The nanobody covered a patch of an SCP2 domain-containing protein from Alphaproteobacteria where a strand surface, bearing aromatic and polar side chains, meets loops rich in charged residues. All outcomes here were predicted from computed structures of the two proteins together, and nothing was measured.

Target sequence: MRHHLDSAEENLLIWDIRRNLRIENFPMNEAVLQIHITDAPKKTSNWWFVFNGKERPDVGYLDPSLDVDLYIETNLSSLTKVWLGEGSHTSEAEANSFQLEGSQKLIETFESWFGSSKFASIPKLAIAS

Starting nanobody: QVQLVESGGGLVQAGGSLRLSCGASGTDDFFRIMGWYRQASGKQRELVASIRVAGKKDYADSVKGRFTISRDNAKNTVYLQMNSLKPEDTAVYYCKASGTRNDEEYDYWGQGTQVTVSS

Residues are numbered sequentially along each chain, not by an antibody scheme. At the start, the binder's CDR1 and CDR2 lay over the target's Gln34, Val68, Tyr71, Glu73 and Glu101, while CDR3 ran beside the target loop from Thr38 to Lys42. Each step mutated the baseline, the best design up to that point, and was compared with it.

## Step 1: R32Y + R101A

R32Y + R101A was predicted to diminish binding sharply. The binder's Arg32 had rested against the target's Tyr71 and formed a salt bridge with its Glu73, which a neutral tyrosine cannot do. Binder Arg101 had sat close to the like-charged target Lys42. The variant could not be placed reliably on the target; the lost salt bridge was a plausible cause, but the mutations were not separated.

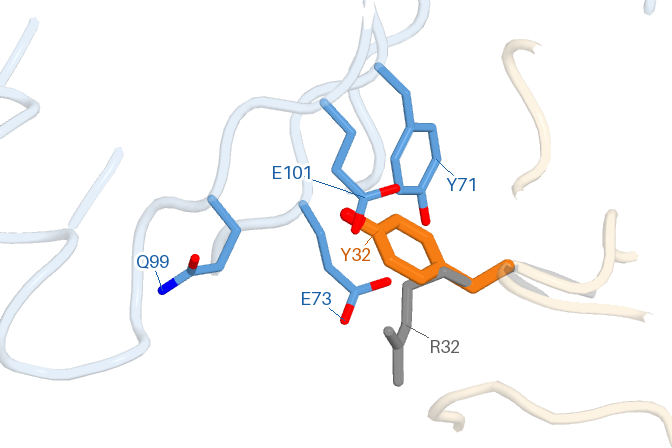
R32Y overlaid on the baseline pose near the target's Tyr71 and Glu73, with the old side chain gray, the new one orange and target residues blue. Here and below, any dashes link polar atoms that lie close in one sampled model; only those that persist from model to model count as bonds in the text.

## Step 2: N102E

With N102E, predicted binding was greatly reduced. Binder Asn102 had made a backbone-to-backbone hydrogen bond with target Thr38, and the variant had no dependable binding orientation. Glutamate keeps those backbone atoms, so the contact alone did not explain the loss. The added charge or an altered CDR3 conformation may have been responsible.

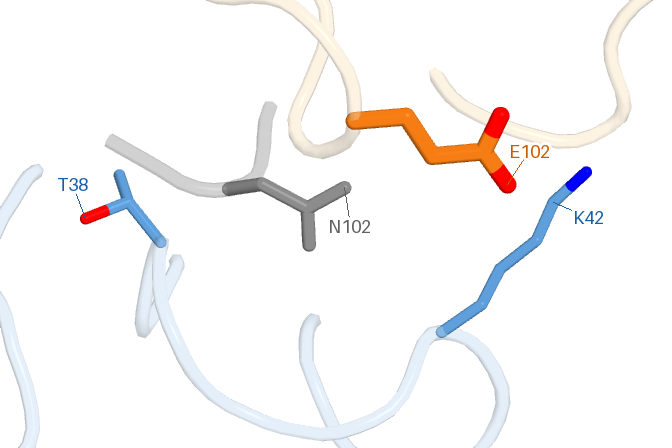
N102E overlaid on the baseline pose beside the target's Thr38 and Lys42.

## Step 3: D28Q + R52K + A54N + T100N

D28Q + R52K + A54N + T100N gave a far poorer predicted binder. In the baseline, Asp28 touched target Lys42, Arg52 formed a salt bridge with target Glu101, Ala54 grazed the surface nearby, and Thr100 hydrogen-bonded to target Glu73. With all three CDRs altered and no trustworthy model of the complex, no single mutation could be blamed.

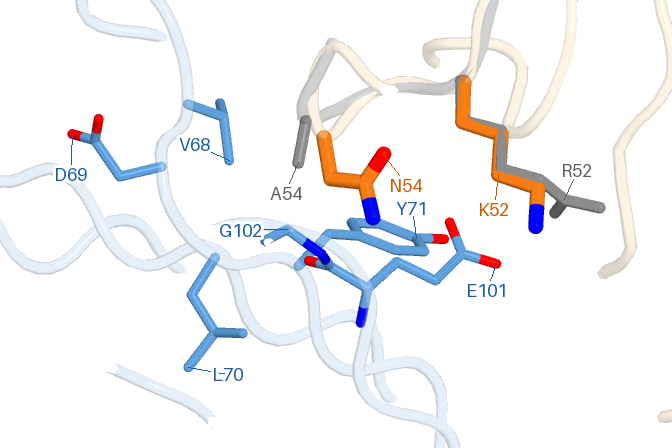
A54N and R52K overlaid on the baseline pose near the target's Val68, Tyr71 and Glu101.

## Step 4: F30W + R32S + A54Y + R101T

Predicted affinity decreased steeply with F30W + R32S + A54Y + R101T. The binder's Phe30, which had lain against target Gln34 and Tyr71, grew larger, as did its Ala54. Serine removed Arg32's salt bridge to target Glu73, and threonine removed the positive charge beside target Lys42. The placement became uncertain, perhaps through crowding or the lost ion pair.

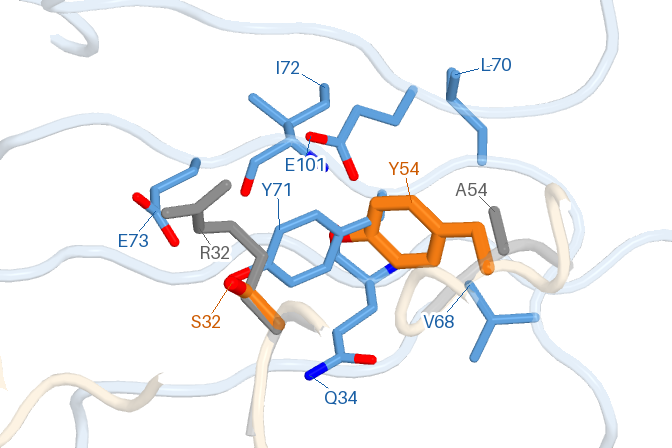
A54Y and R32S overlaid on the baseline pose near the target's Tyr71, Glu73 and Glu101.

## Step 5: T100V + Y106F

T100V + Y106F was predicted to boost binding and became the baseline. Valine has threonine's branched shape, with a methyl replacing the hydroxyl. Binder residue 100 gave up its hydrogen bond to target Glu73, stayed against Thr38 and gained a backbone hydrogen bond to His36. Residue 106 had no lasting target contact in either form.

Elsewhere, the binder's Asp103 paired its backbone with that of target Thr38, Ala54 gained a backbone hydrogen bond to target Glu101, and Arg32 settled against target Glu73. Binder Arg101 no longer crowded the target's Lys42. A better-seated CDR3 seemed a likely explanation, though neither mutation was tested alone.

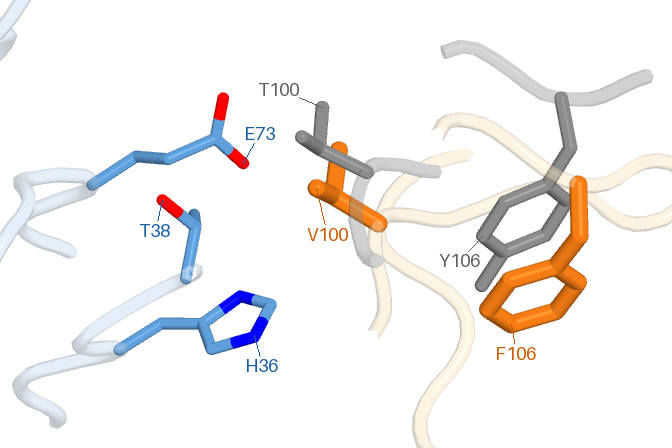
T100V and Y106F, shown with the target's His36, Thr38 and Glu73.

## Step 6: F30S + I33D + R101T + E104K

Predicted binding was improved by F30S + I33D + R101T + E104K, and all four were carried forward. Where Phe30 had leaned on target Gln34 and Tyr71, the smaller Ser30 hydrogen-bonded to Gln34 and touched Trp48. Arg101 had only brushed target Thr38, whereas Thr101 nestled against target Lys42 and Ser45, plausibly helped by being short and uncharged. Binder residues 33 and 104 stayed clear of the target.

The binder's Asn102 added a backbone hydrogen bond with target Ala40, while Ala54 lost its bond to target Glu101 and Asp103 lost one to Thr38, keeping its backbone pairing. The gain belonged to the whole set. R101T had also featured in step 4, showing that a poor combination need not condemn each member.

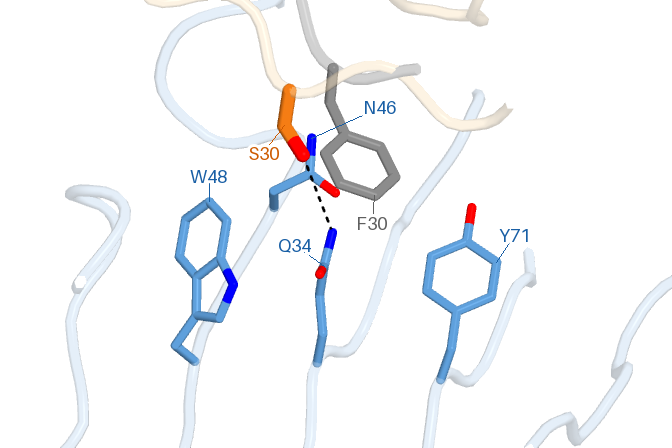
F30S among the target's Gln34, Asn46, Trp48 and Tyr71.

## Step 7: R52N + A54Y + V100Y + N102R

R52N + A54Y + V100Y + N102R caused a large drop in predicted affinity. Asparagine could not preserve Arg52's salt bridge to target Glu101. Bulky side chains replaced Ala54, beside that same glutamate, and Val100 and Asn102, whose backbones had bonded to the target. No convincing complex emerged, and either lost charge pairing or excess bulk could have been the reason.

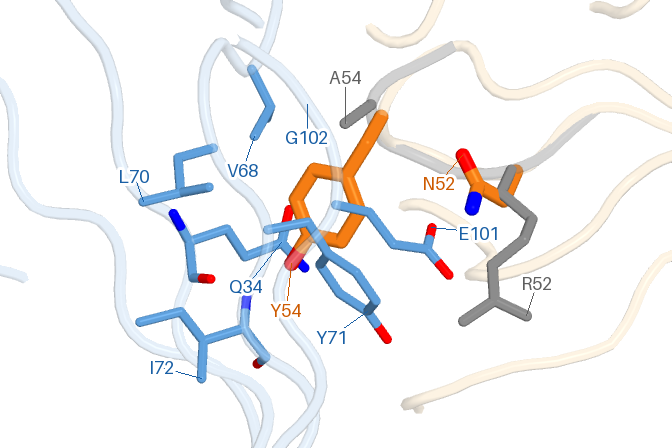
A54Y and R52N overlaid on the baseline pose near the target's Val68, Tyr71 and Glu101.

## Step 8: R52K

R52K alone made a much poorer predicted binder. Lysine kept the positive charge but formed its salt bridge with target Asp67 instead of Glu101, and the nanobody shifted. The binder's Asp29 lost its salt bridge to target Lys42, and Ser30 left target Gln34 and Trp48. Arginine's longer reach and broad guanidinium group probably held the orientation in a way that charge alone could not.

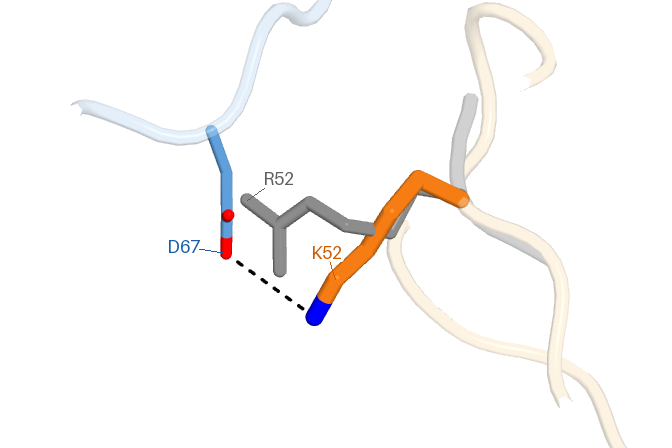
R52K beside the target's Asp67, with the earlier binder overlaid on the new pose.

## Step 9: S30V

Predicted affinity increased with S30V, which joined the baseline. Binder residue 30 gave up its hydrogen bond to target Gln34, kept its contact with Trp48 and gained one with Asn46. Since this was the only mutation, it suggested that a compact nonpolar group beside the tryptophan ring was worth more than the hydroxyl's bond.

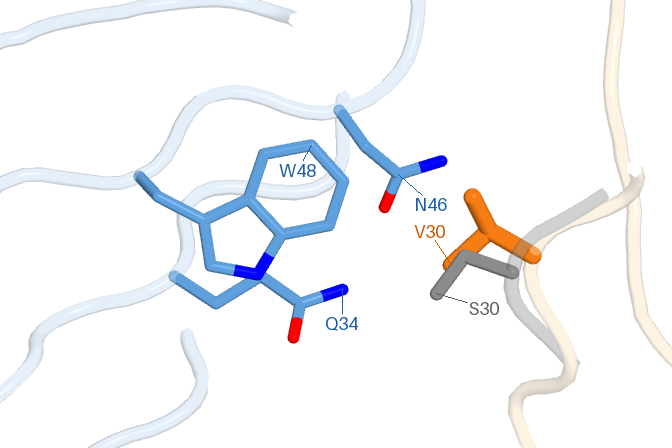
S30V with the target's Gln34, Asn46 and Trp48.

## Step 10: V53H

V53H was predicted to diminish binding substantially. The binder's Val53 had fitted against target Val68 and Tyr71; histidine instead touched and hydrogen-bonded to target Gln34. Binder Ala54 gained contact with target Glu101, but framework Asn73 lost its hydrogen bond to the backbone of target Leu66. The new polar bond apparently did not repay the lost hydrophobic fit.

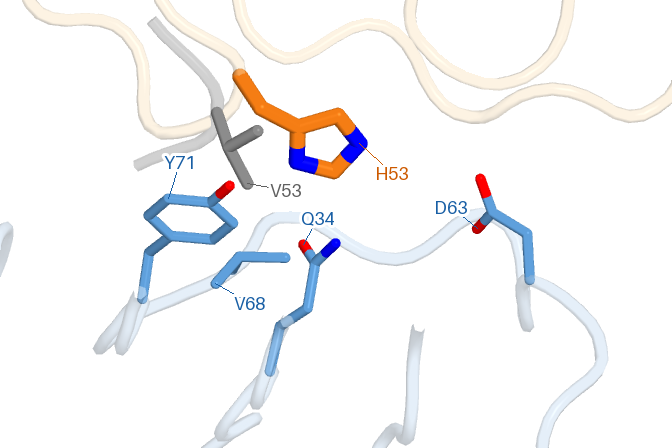
V53H near the target's Gln34, Val68 and Tyr71.

## Step 11: V100H + T101Q

For V100H + T101Q, predicted binding was strongly reduced. His100 retained valine's contacts with target His36 and Thr38. Gln101 traded threonine's snug fit for hydrogen bonds to target His36 and Ser45 and to the backbone of Thr38 and Ala40. Meanwhile, the binder's Asn102 and Asp103 lost their backbone bonds to Ala40 and Thr38, respectively. The longer glutamine may have competed with CDR3's own main chain for those partners, although histidine could also have contributed.

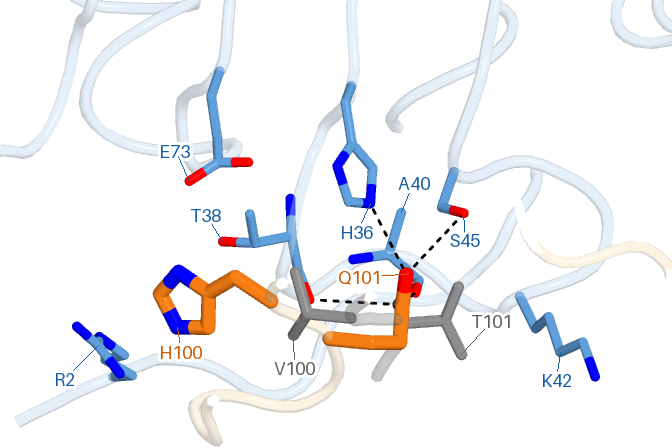
T101Q and V100H beside the target's His36, Thr38, Ala40 and Ser45.

## Step 12: R32V + A54V + K56R + D103P

R32V + A54V + K56R + D103P lowered predicted affinity by a wide margin. The binder's Ala54 and Lys56 had only skimmed the target, but Arg32 had supplied the salt bridge to target Glu73, and Asp103 a backbone bond to target Thr38. Proline lacks an amide hydrogen and restricts the main chain, so it may have disturbed that pairing. The modelled placement was too doubtful to tell.

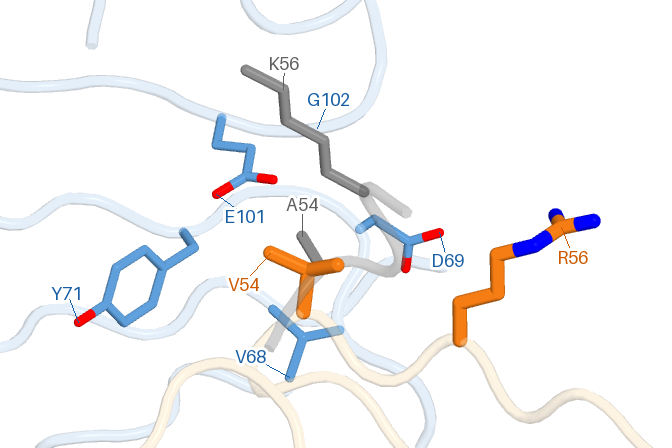
A54V and K56R near the target's Val68, Tyr71 and Glu101.

## Step 13: A54L + V100I + T101R + D103L

A far poorer predicted binder resulted from A54L + V100I + T101R + D103L. Binder residues 54 and 100 grew, and arginine brought a positive charge back to the spot beside target Lys42. Leucine removed Asp103's like-charge proximity to target Asp39, but any benefit was hidden, as the complex could not be modelled with assurance.

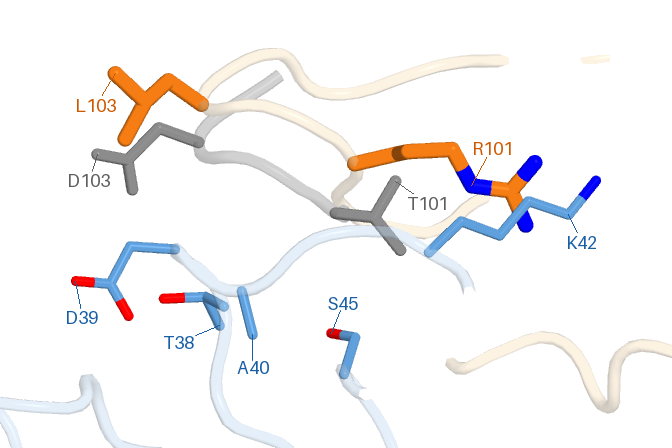
D103L and T101R overlaid on the baseline pose along the target's Thr38, Asp39, Lys42 and Ser45.

## Step 14: D29Q + V53M + K56N + V100E

D29Q + V53M + K56N + V100E was predicted to diminish binding severely. It removed the charge that paired binder Asp29 with target Lys42, lengthened Val53 at the target's Val68 and Tyr71, replaced the peripheral Lys56, and put an acid where Val100 had met target Thr38. Without a credible structure, these effects could not be disentangled.

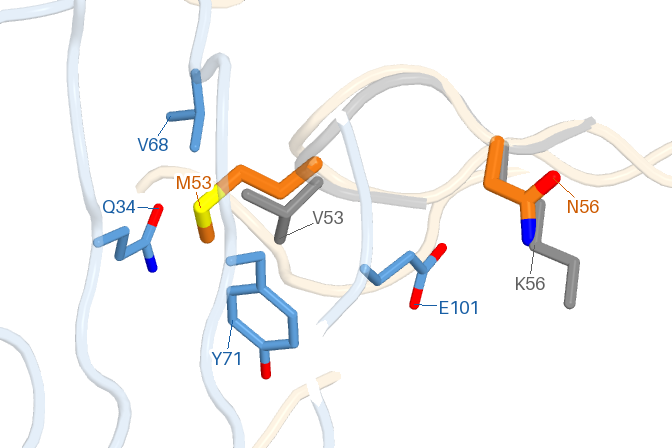
V53M and K56N overlaid on the baseline pose near the target's Val68, Tyr71 and Glu101.

## Step 15: D29N + D103T

Predicted affinity decreased greatly with D29N + D103T, and the binding orientation was unresolved. Asparagine resembles binder Asp29 in shape but cannot form its salt bridge with target Lys42. Threonine should have eased repulsion between binder Asp103 and target Asp39, yet its branching might have upset the backbone pairing with target Thr38. Either could have accounted for the result.

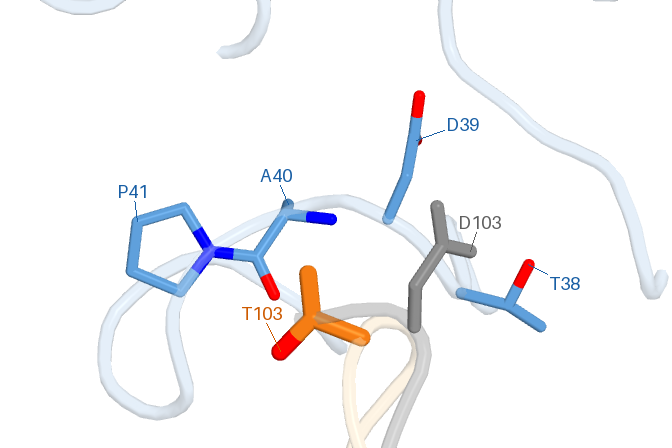
D103T overlaid on the baseline pose beside the target's Thr38, Asp39 and Ala40.

## Step 16: K56S

K56S left predicted binding much reduced. Both lysine and serine made only glancing contact with target Glu101, so direct contacts explained little. Binder Ala54 gained contact with that glutamate, while Val30, Arg32 and Asn73 lost theirs with the target's Trp48, Tyr71 and Leu66, respectively. Lysine's charge may have helped orient the binder over this acidic area from a distance.

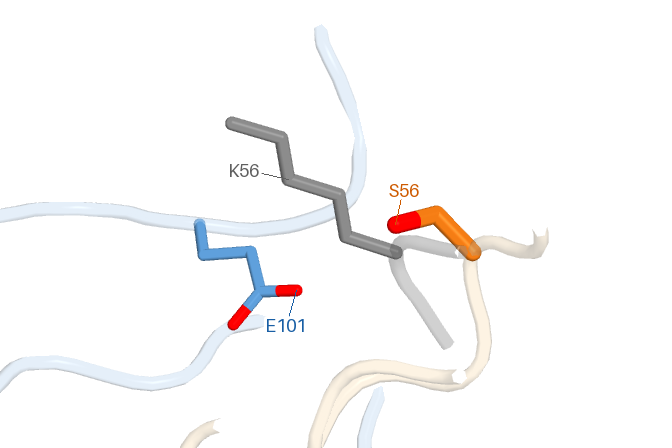
K56S near the target's Glu101.

## The design and its interface

The best design came from step 9 and carried F30V + I33D + T100V + R101T + E104K + Y106F relative to the start. It was a far better predicted binder than the starting nanobody, and its interface was modelled with confidence.

Final sequence: QVQLVESGGGLVQAGGSLRLSCGASGTDDVFRDMGWYRQASGKQRELVASIRVAGKKDYADSVKGRFTISRDNAKNTVYLQMNSLKPEDTAVYYCKASGVTNDKEFDYWGQGTQVTVSS

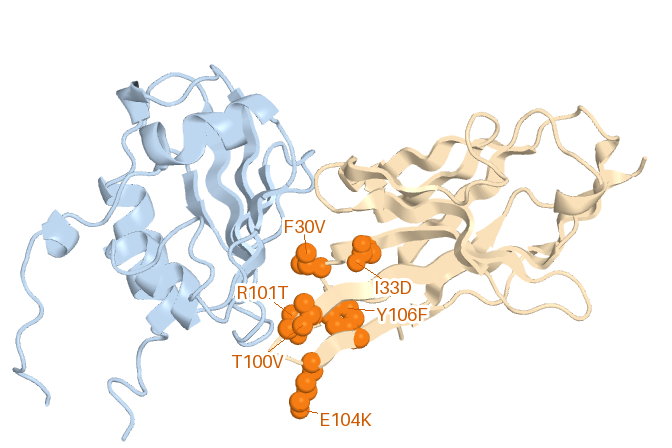
The whole final complex, with the target pale blue, the binder pale orange and side chains that differ from the start as orange spheres.

The predictions favored charged anchors around compact nonpolar contacts. On the binder, Arg32 paired with target Glu73, Arg52 with target Glu101, and Asp28 and Asp29 with target Lys42. Of these, only Arg52 was tested alone, and even lysine could not replace it. Valine suited binder position 30, against target Asn46 and Trp48, and position 53, against target Val68 and Tyr71. Framework Asn73 added hydrogen bonds to target Leu66 and Asp67.

In CDR3, the models favored a main chain bonded to the target's His36, Thr38 and Ala40, with small side chains at Val100 and Thr101, followed by Asn102 and Asp103. They argued against glutamate at binder position 102, histidine at 53 and serine in place of Lys56. Enlarging Ala54 and removing the charge of Arg32 or Asp29 also looked risky, though only in combinations. Extra side-chain hydrogen bonds were not favored when they came at the cost of hydrophobic fit or backbone pairing.